Designing a minibinder against a glycosyltransferase

The target was a glycosyltransferase family 1 protein from Rhizobiaceae.

Target sequence: MDLLRFFRTSRRPAAPAAEQNDLYIYRSAGPKRIVVVTLFDVARDKHDEIIAKVGKTFAGYDKIVYVTDLPEFLHFRAAGAAFEYFPSLAEQKRHHDTLSWRAYLAARWEIILAKWQPEHVLAYGANIDRFLAAAEEQA

Starting binder sequence: MTREELREELEKMTVEELKRRAQRLADRLMEYEDGIDDAYESFRDALKGAPDNPQALRAHIVQGEAILEQLEELAAEQ

The two are predicted to dock like this:
């Protein structure tokens, strides 16, 4: 005969969203349907698969905007998408730094969100919070 | 010119020289407007947050030159 007692409630770790594990979801109230997709620390040779998948999933949207830390952009343009650029962590390190890269790039991120007012924000590779944290850690 | 040679050149410039270099680069990017202004607008918007900061100016000039090279290569293929 076993006695069962309530265990002390433990904090549950944050579970991934049921939809996708590596995605930020950002609700927009804008009139256009726009998706922003961040590709931080994603190798160029992975971009084509991601573009194909995102283009299928959001085929009815007015614009898909890729935010990347690589200078290559013609493949986004060929897919009819828009392009926004952040200096890579390596590029940030190459400049004699009196600038808080985290603070500057956080402000730039807010400009991008205000410009596009996306219904969704998806992330592949490092997300924006992780990218900004890495910018701070290397300072 | 290599990226590293460009970076070395930019390190020698004053803030005013960097601003002029960035403006000339923006003007060249605008020449490649083809109904979709993503490269020019992305570069212009990046400069708004850093017009007087030499580290940000240098980083954006290096990347803007890489973008321009891609546009020039595409145009030459026609």
């Amino acid at each position: 005969m076993d006695l069962l007692r309530f265990f002390r409630t433990s904090r549950r770790p944050a579970a991934p969203a049921a939809e996708q594990n590596d995605l930020y979801i950002y609700r927009s109230a804008g009139p256009k349907r726009i998706v922003v997709v961040t590709l931080f620390d994603v190798a160029r040779d992975k971009h084509d698969e991601i573009i194909a998948k995102v283009g299928k999933t959001f085929a009815g949207y007015d614009k898909i905007v890729y935010v990347t830390d690589l200078p290559e952009f013609l493949h986004f343009r060929a897919a009819g998408a828009a392009f926004e650029y952040f200096p890579s962590l390596a590029e940030q390190k190459r400049h004699h730094d009196t600038l808080s890269w985290r603070a500057y790039l956080a402000a730039r991120w807010e400009i991008i969100l205000a410009k596009w007012q996306p219904e969704h924000v998806l992330a592949y590779g490092a997300n924006i919070d992780r990218f900004l944290a890495a910018a701070e850690e290397q300072a | 010119m290599t990226r590293e040679e460009l970076r070395e050149e930019l390190e020698k410039m004053t803030v005013e020289e960097l601003k002029r270099r960035a403006q000339r680069l923006a003007d060249r990017l605008m020449e490649y407007e083809d109904g979709i202004d993503d490269a020019y607008e992305s570069f212009r918007d990046a400069l708004k947050g850093a017009p007087d900061n030499p580290q940000a100016l240098r980083a954006h000039i290096v990347q803007g030159e890489a973008i321009l090279e891609q546009l020039e290569e595409l145009a030459a293929e026609q």

All structures and changes in binding described here were computed, not measured.

1. The binder mutation p.Gln55Ala was predicted to boost binding greatly. In helix 4, Gln55 had lain against target His95, His96 and Asp97, hydrogen bonding to the His96 backbone. Alanine gave up His96 but touched target Leu99, suggesting that a compact side chain suited this site more than a hydrogen bond did. This variant became the best design so far.

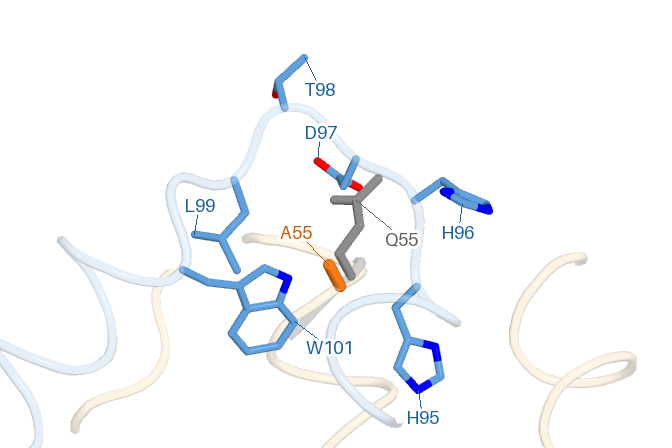
Binder p.Gln55Ala near target His95, Asp97 and Leu99, with the old side chain gray, the new one orange and target residues blue. Each close-up shows one of several predicted models, with close polar atoms joined by dashes; the text follows the consensus of the predictions, so the two can differ.

2. The calculation strongly disfavored p.Ala59Asn. In helix 4, Ala59 had nestled against target Pro87 and Trp101, whereas the variant could not be placed reliably. A larger, polar side chain probably fitted poorly against those rings, and alanine stayed.

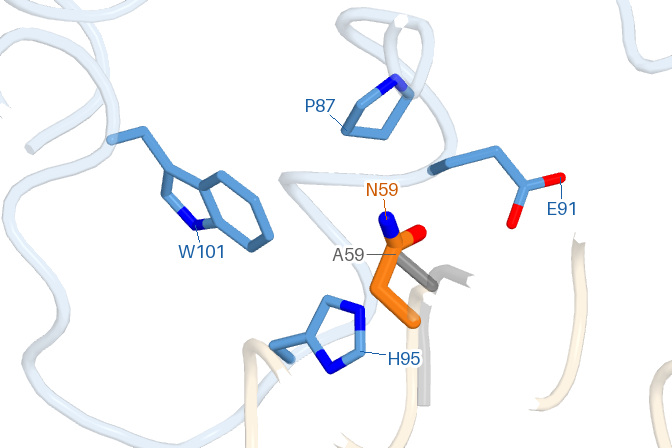
Binder p.Ala59Asn with target Pro87, His95 and Trp101.

3. In helix 3, p.Ser42Phe was expected to hurt binding badly. Serine had touched target Phe83 and hydrogen bonded to Glu84; with phenylalanine, no convincing complex emerged. The ring may have been too bulky for a site suited to a small hydroxyl group, and it was discarded.

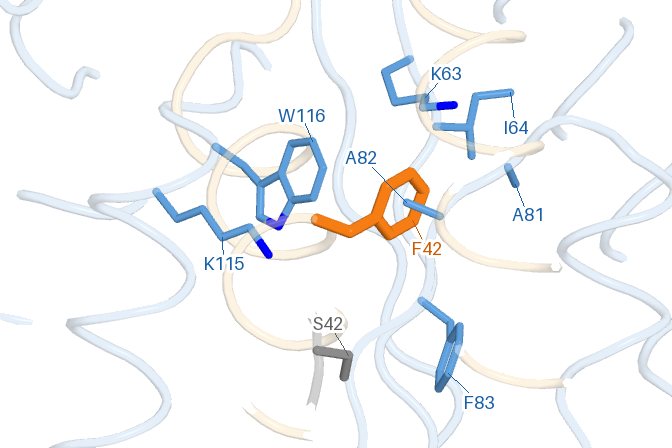
Binder p.Ser42Phe, overlaid on the earlier pose, with target Phe83, Lys115 and Trp116.

4. The mutation p.Ala55Tyr was predicted to be highly deleterious. Alanine's fit against target His95, Asp97 and Leu99 gave way to an uncertain binding arrangement, again suggesting limited room. Ala55 remained.

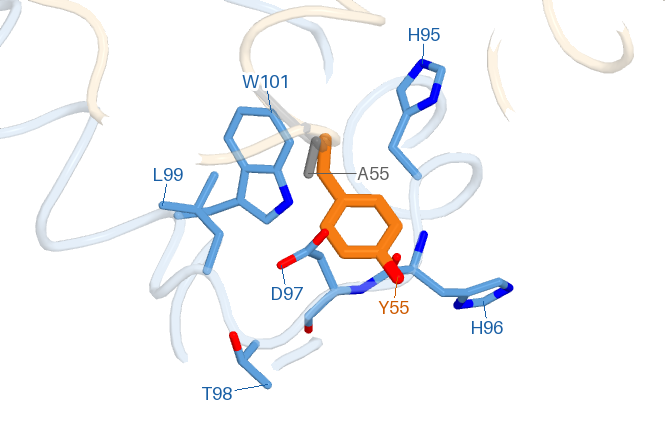
Binder p.Ala55Tyr, overlaid on the earlier pose, with target His95, Asp97 and Leu99.

5. Together, p.Arg58Asn and p.Gln63Met in helix 4 were predicted to diminish binding sharply. Asn58 still touched target His95 but lacked arginine's salt bridge to Asp97. Met63 stayed against target Pro71 and Tyr85 without glutamine's hydrogen bond to the Pro71 backbone. Either polar loss could have mattered, and neither mutation was kept.

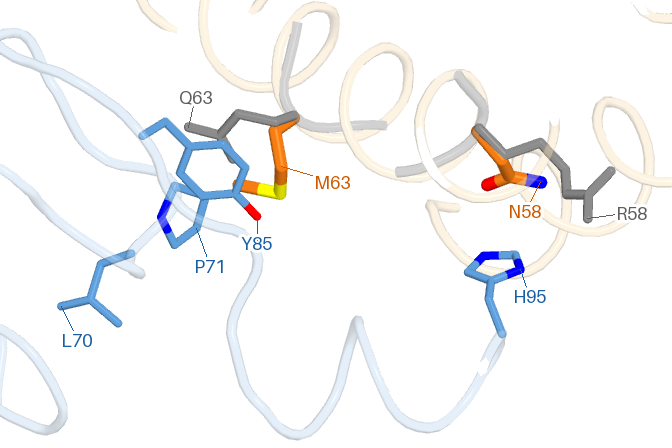
Binder p.Arg58Asn and p.Gln63Met near target Pro71, Tyr85 and His95, with the old binder overlaid on the new pose.

6. In helix 1, p.Arg7Ile was disfavored by the calculation. Isoleucine preserved contact with target Arg94 and His95 but lost the salt bridge to Glu91. That attraction apparently outweighed any repulsion from target Arg94, and the binder kept Arg7.

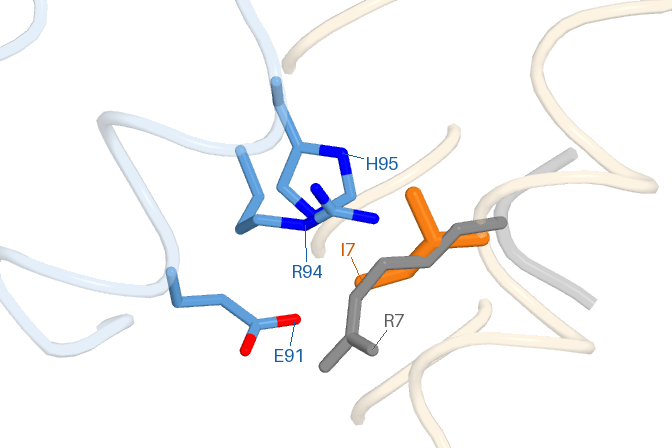
Binder p.Arg7Ile with target Glu91, Arg94 and His95.

7. Combining p.Ala55Met and p.Ile67Val in helix 4 was expected to hurt considerably. Ala55 had met target His95, Asp97 and Leu99, and binder Ile67 had rested on target Phe73 and Phe83. The variant had no dependable placement and was dropped. Crowding at 55 or reduced hydrophobic coverage at 67 could have been responsible.

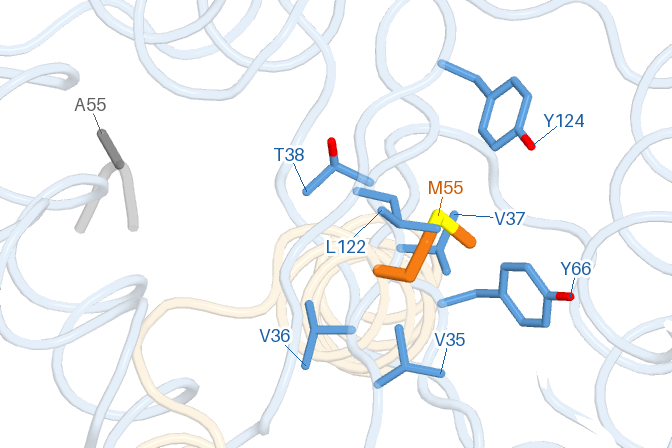
Binder p.Ala55Met, overlaid on the earlier pose, with target Val35, Tyr66 and Tyr124.

8. The loop mutation p.Ile36Asp was predicted to be highly beneficial. Isoleucine had leaned against target Arg77, whereas aspartate formed a salt bridge with it, plausibly a better match for its positive charge. Bridges also appeared from binder Glu11 and Glu41 to target Arg94 and Lys115, respectively. Asp36 joined Ala55 in the best design so far.

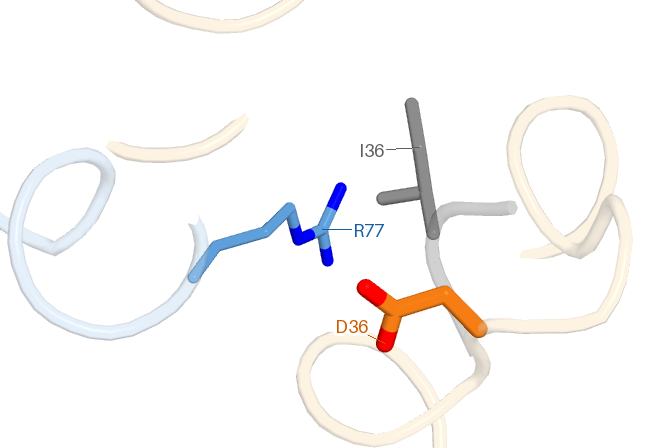
Binder p.Ile36Asp with target Arg77.

9. In helix 4, p.Leu71Gln was predicted to diminish binding greatly. Both side chains reached target Phe73, but a polar amide was probably a poorer partner for its ring. Despite some new contacts elsewhere, binder Glu11 also lost its bridge to target Arg94. Leucine was retained.

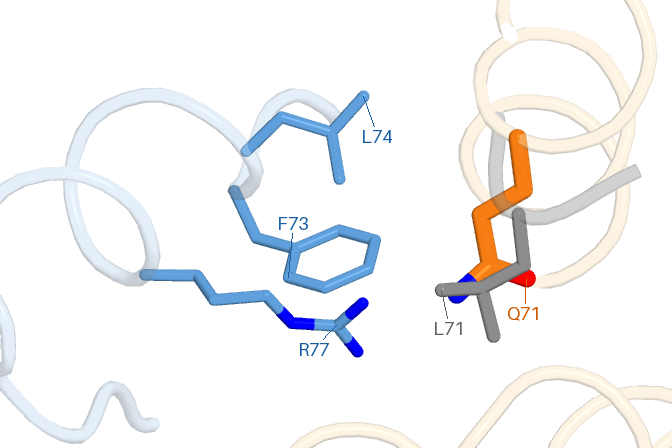
Binder p.Leu71Gln with target Phe73, Leu74 and Arg77.

10. The pair p.Ala55Gln and p.Ala59Ser was strongly disfavored by the calculation. Gln55 exchanged alanine's contact with target His95 for Asp97, Leu99 and Trp101, adding hydrogen bonds. Ser59 still met target Pro87 and Trp101, while binder Glu11 lost its bridge. Burying polar groups may have cost more than the new bonds repaid, and both alanines stayed.

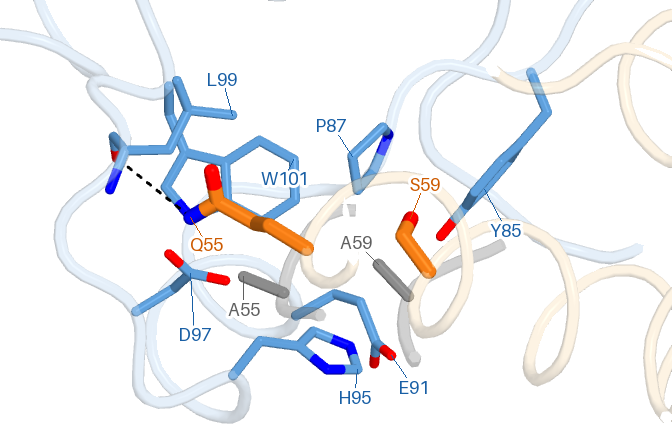
Binder p.Ala55Gln and p.Ala59Ser with target Pro87, Asp97, Leu99 and Trp101.

11. The helix 4 mutation p.Val62Gln was predicted to be very deleterious. Valine had only grazed target Glu91, and glutamine merely brushed Glu91 and His95, so local contacts explained little. The cost may have been indirect: binder Arg7 and Glu11 lost their salt bridges, although binder Arg3 gained one to target Glu91. Valine remained.

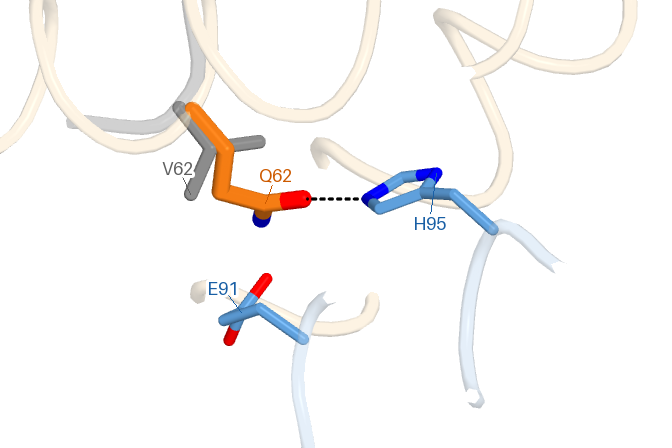
Binder p.Val62Gln with target Glu91 and His95.

12. A variant carrying p.Ala46Met and p.Arg58Lys was expected to hurt binding. In helix 3, Ala46 had contacted target Arg108 and hydrogen bonded through its backbone to target Tyr104; methionine scarcely reached either. Lys58 traded a hydrogen bond to target His95 for a bridge to Asp97, while binder Glu11 and Glu41 lost their bridges. The mutations' effects could not be separated, and both were dropped.

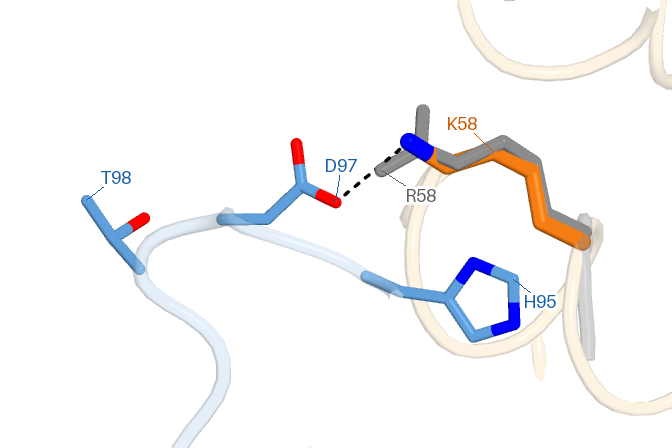
Binder p.Arg58Lys with target His95, Asp97 and Thr98.

13. Together, p.Ala39Tyr and p.His60Val were predicted to be roughly neutral. In helix 3, Tyr39 kept contact with target Phe83 and added Arg77. In helix 4, Val60 lost histidine's contact with target Pro87 and its hydrogen bond to Tyr104. A gain may have offset a loss, and the best design so far was unchanged.

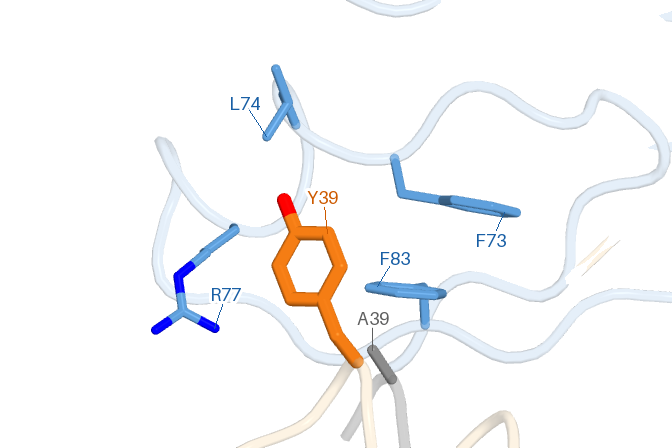
Binder p.Ala39Tyr with target Phe73, Arg77 and Phe83.

14. On its own, p.Arg58Tyr was predicted to diminish binding substantially. Tyrosine still lay against target His95 but hydrogen bonded to Arg94 instead. The binder shifted, separating its Ala46 and Ala50 from target Tyr104 and its Glu41 from target Lys115. Accommodating the rigid ring may have disturbed these distant contacts, and arginine stayed.

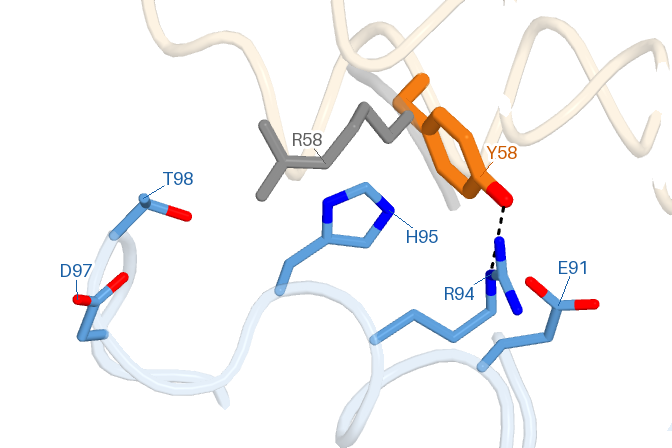
Binder p.Arg58Tyr with target Arg94, His95 and Asp97.

15. The calculation favored p.Gly35Leu combined with p.Ala56Val. In helix 2, Gly35 had made no lasting contact, whereas the Leu35 backbone hydrogen bonded to target Arg77. In helix 4, Val56 kept alanine's contact with target Tyr104 and also reached Trp101. A steadier helix or fuller packing against the aromatic rings could have helped, and both mutations were carried forward.

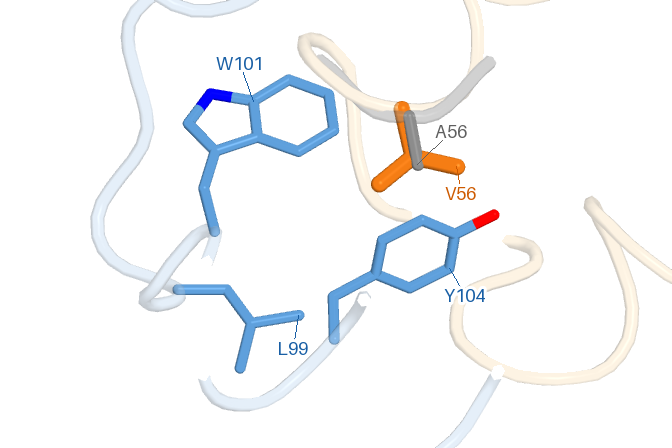
Binder p.Ala56Val with target Leu99, Trp101 and Tyr104.

16. The pair p.Gly49Val and p.Gln63Ala was predicted to boost binding. In helix 3, Val49 settled against target Tyr104 and Arg108, where glycine had lacked a stable partner. Ala63 kept target Tyr85 but gave up Pro71 and the hydrogen bond to its backbone. Added nonpolar contact may have outweighed that loss, although neither mutation was tested alone. Both were kept.

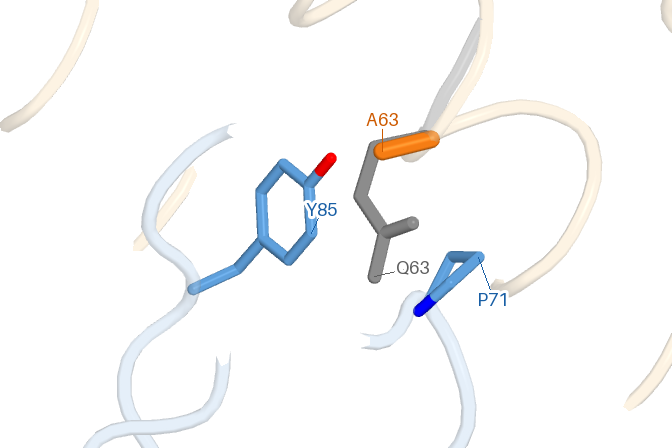
Binder p.Gln63Ala near target Pro71 and Tyr85, with the old binder overlaid on the new pose.

The best design overall carried p.Gly35Leu, p.Ile36Asp, p.Gly49Val, p.Gln55Ala, p.Ala56Val and p.Gln63Ala. It was predicted to bind far better than the starting binder, and its interface was modelled with confidence.

Final binder sequence: MTREELREELEKMTVEELKRRAQRLADRLMEYEDLDDDAYESFRDALKVAPDNPAVLRAHIVAGEAILEQLEELAAEQ

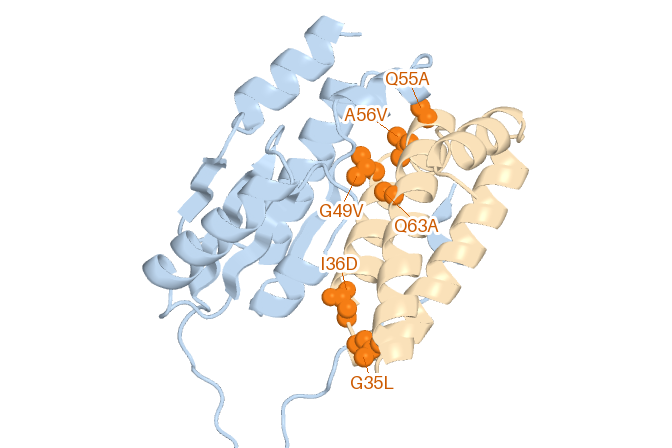
The final complex, with the target pale blue, the binder pale orange and side chains changed from the start as orange spheres.

Against this target, the predictions favored a largely nonpolar face on binder helix 4. Alanines at 55 and 59 suited the surface around target Pro87, His95 and Trp101, while binder Ile67 and Leu71 covered target Phe73. Valines at 49 and 56, beside target Tyr104, were favored in combination with binder Ala63 and Leu35, respectively.

Around that face, the predictions favored complementary polar groups: binder Arg7 opposite target Glu91, binder Ser42 beside target Glu84, and binder Arg58 against target His95. Aspartate was preferred to isoleucine at 36, near target Arg77, although in the final model it touched target Phe73 and no longer formed the salt bridge. The calculations argued against bulky side chains at binder positions 42 and 55, amides at 59, 62 and 71, and tyrosine at 58. Losing the bridges from binder Glu11 and Glu41 to target Arg94 and Lys115 also repeatedly accompanied weaker predicted binding.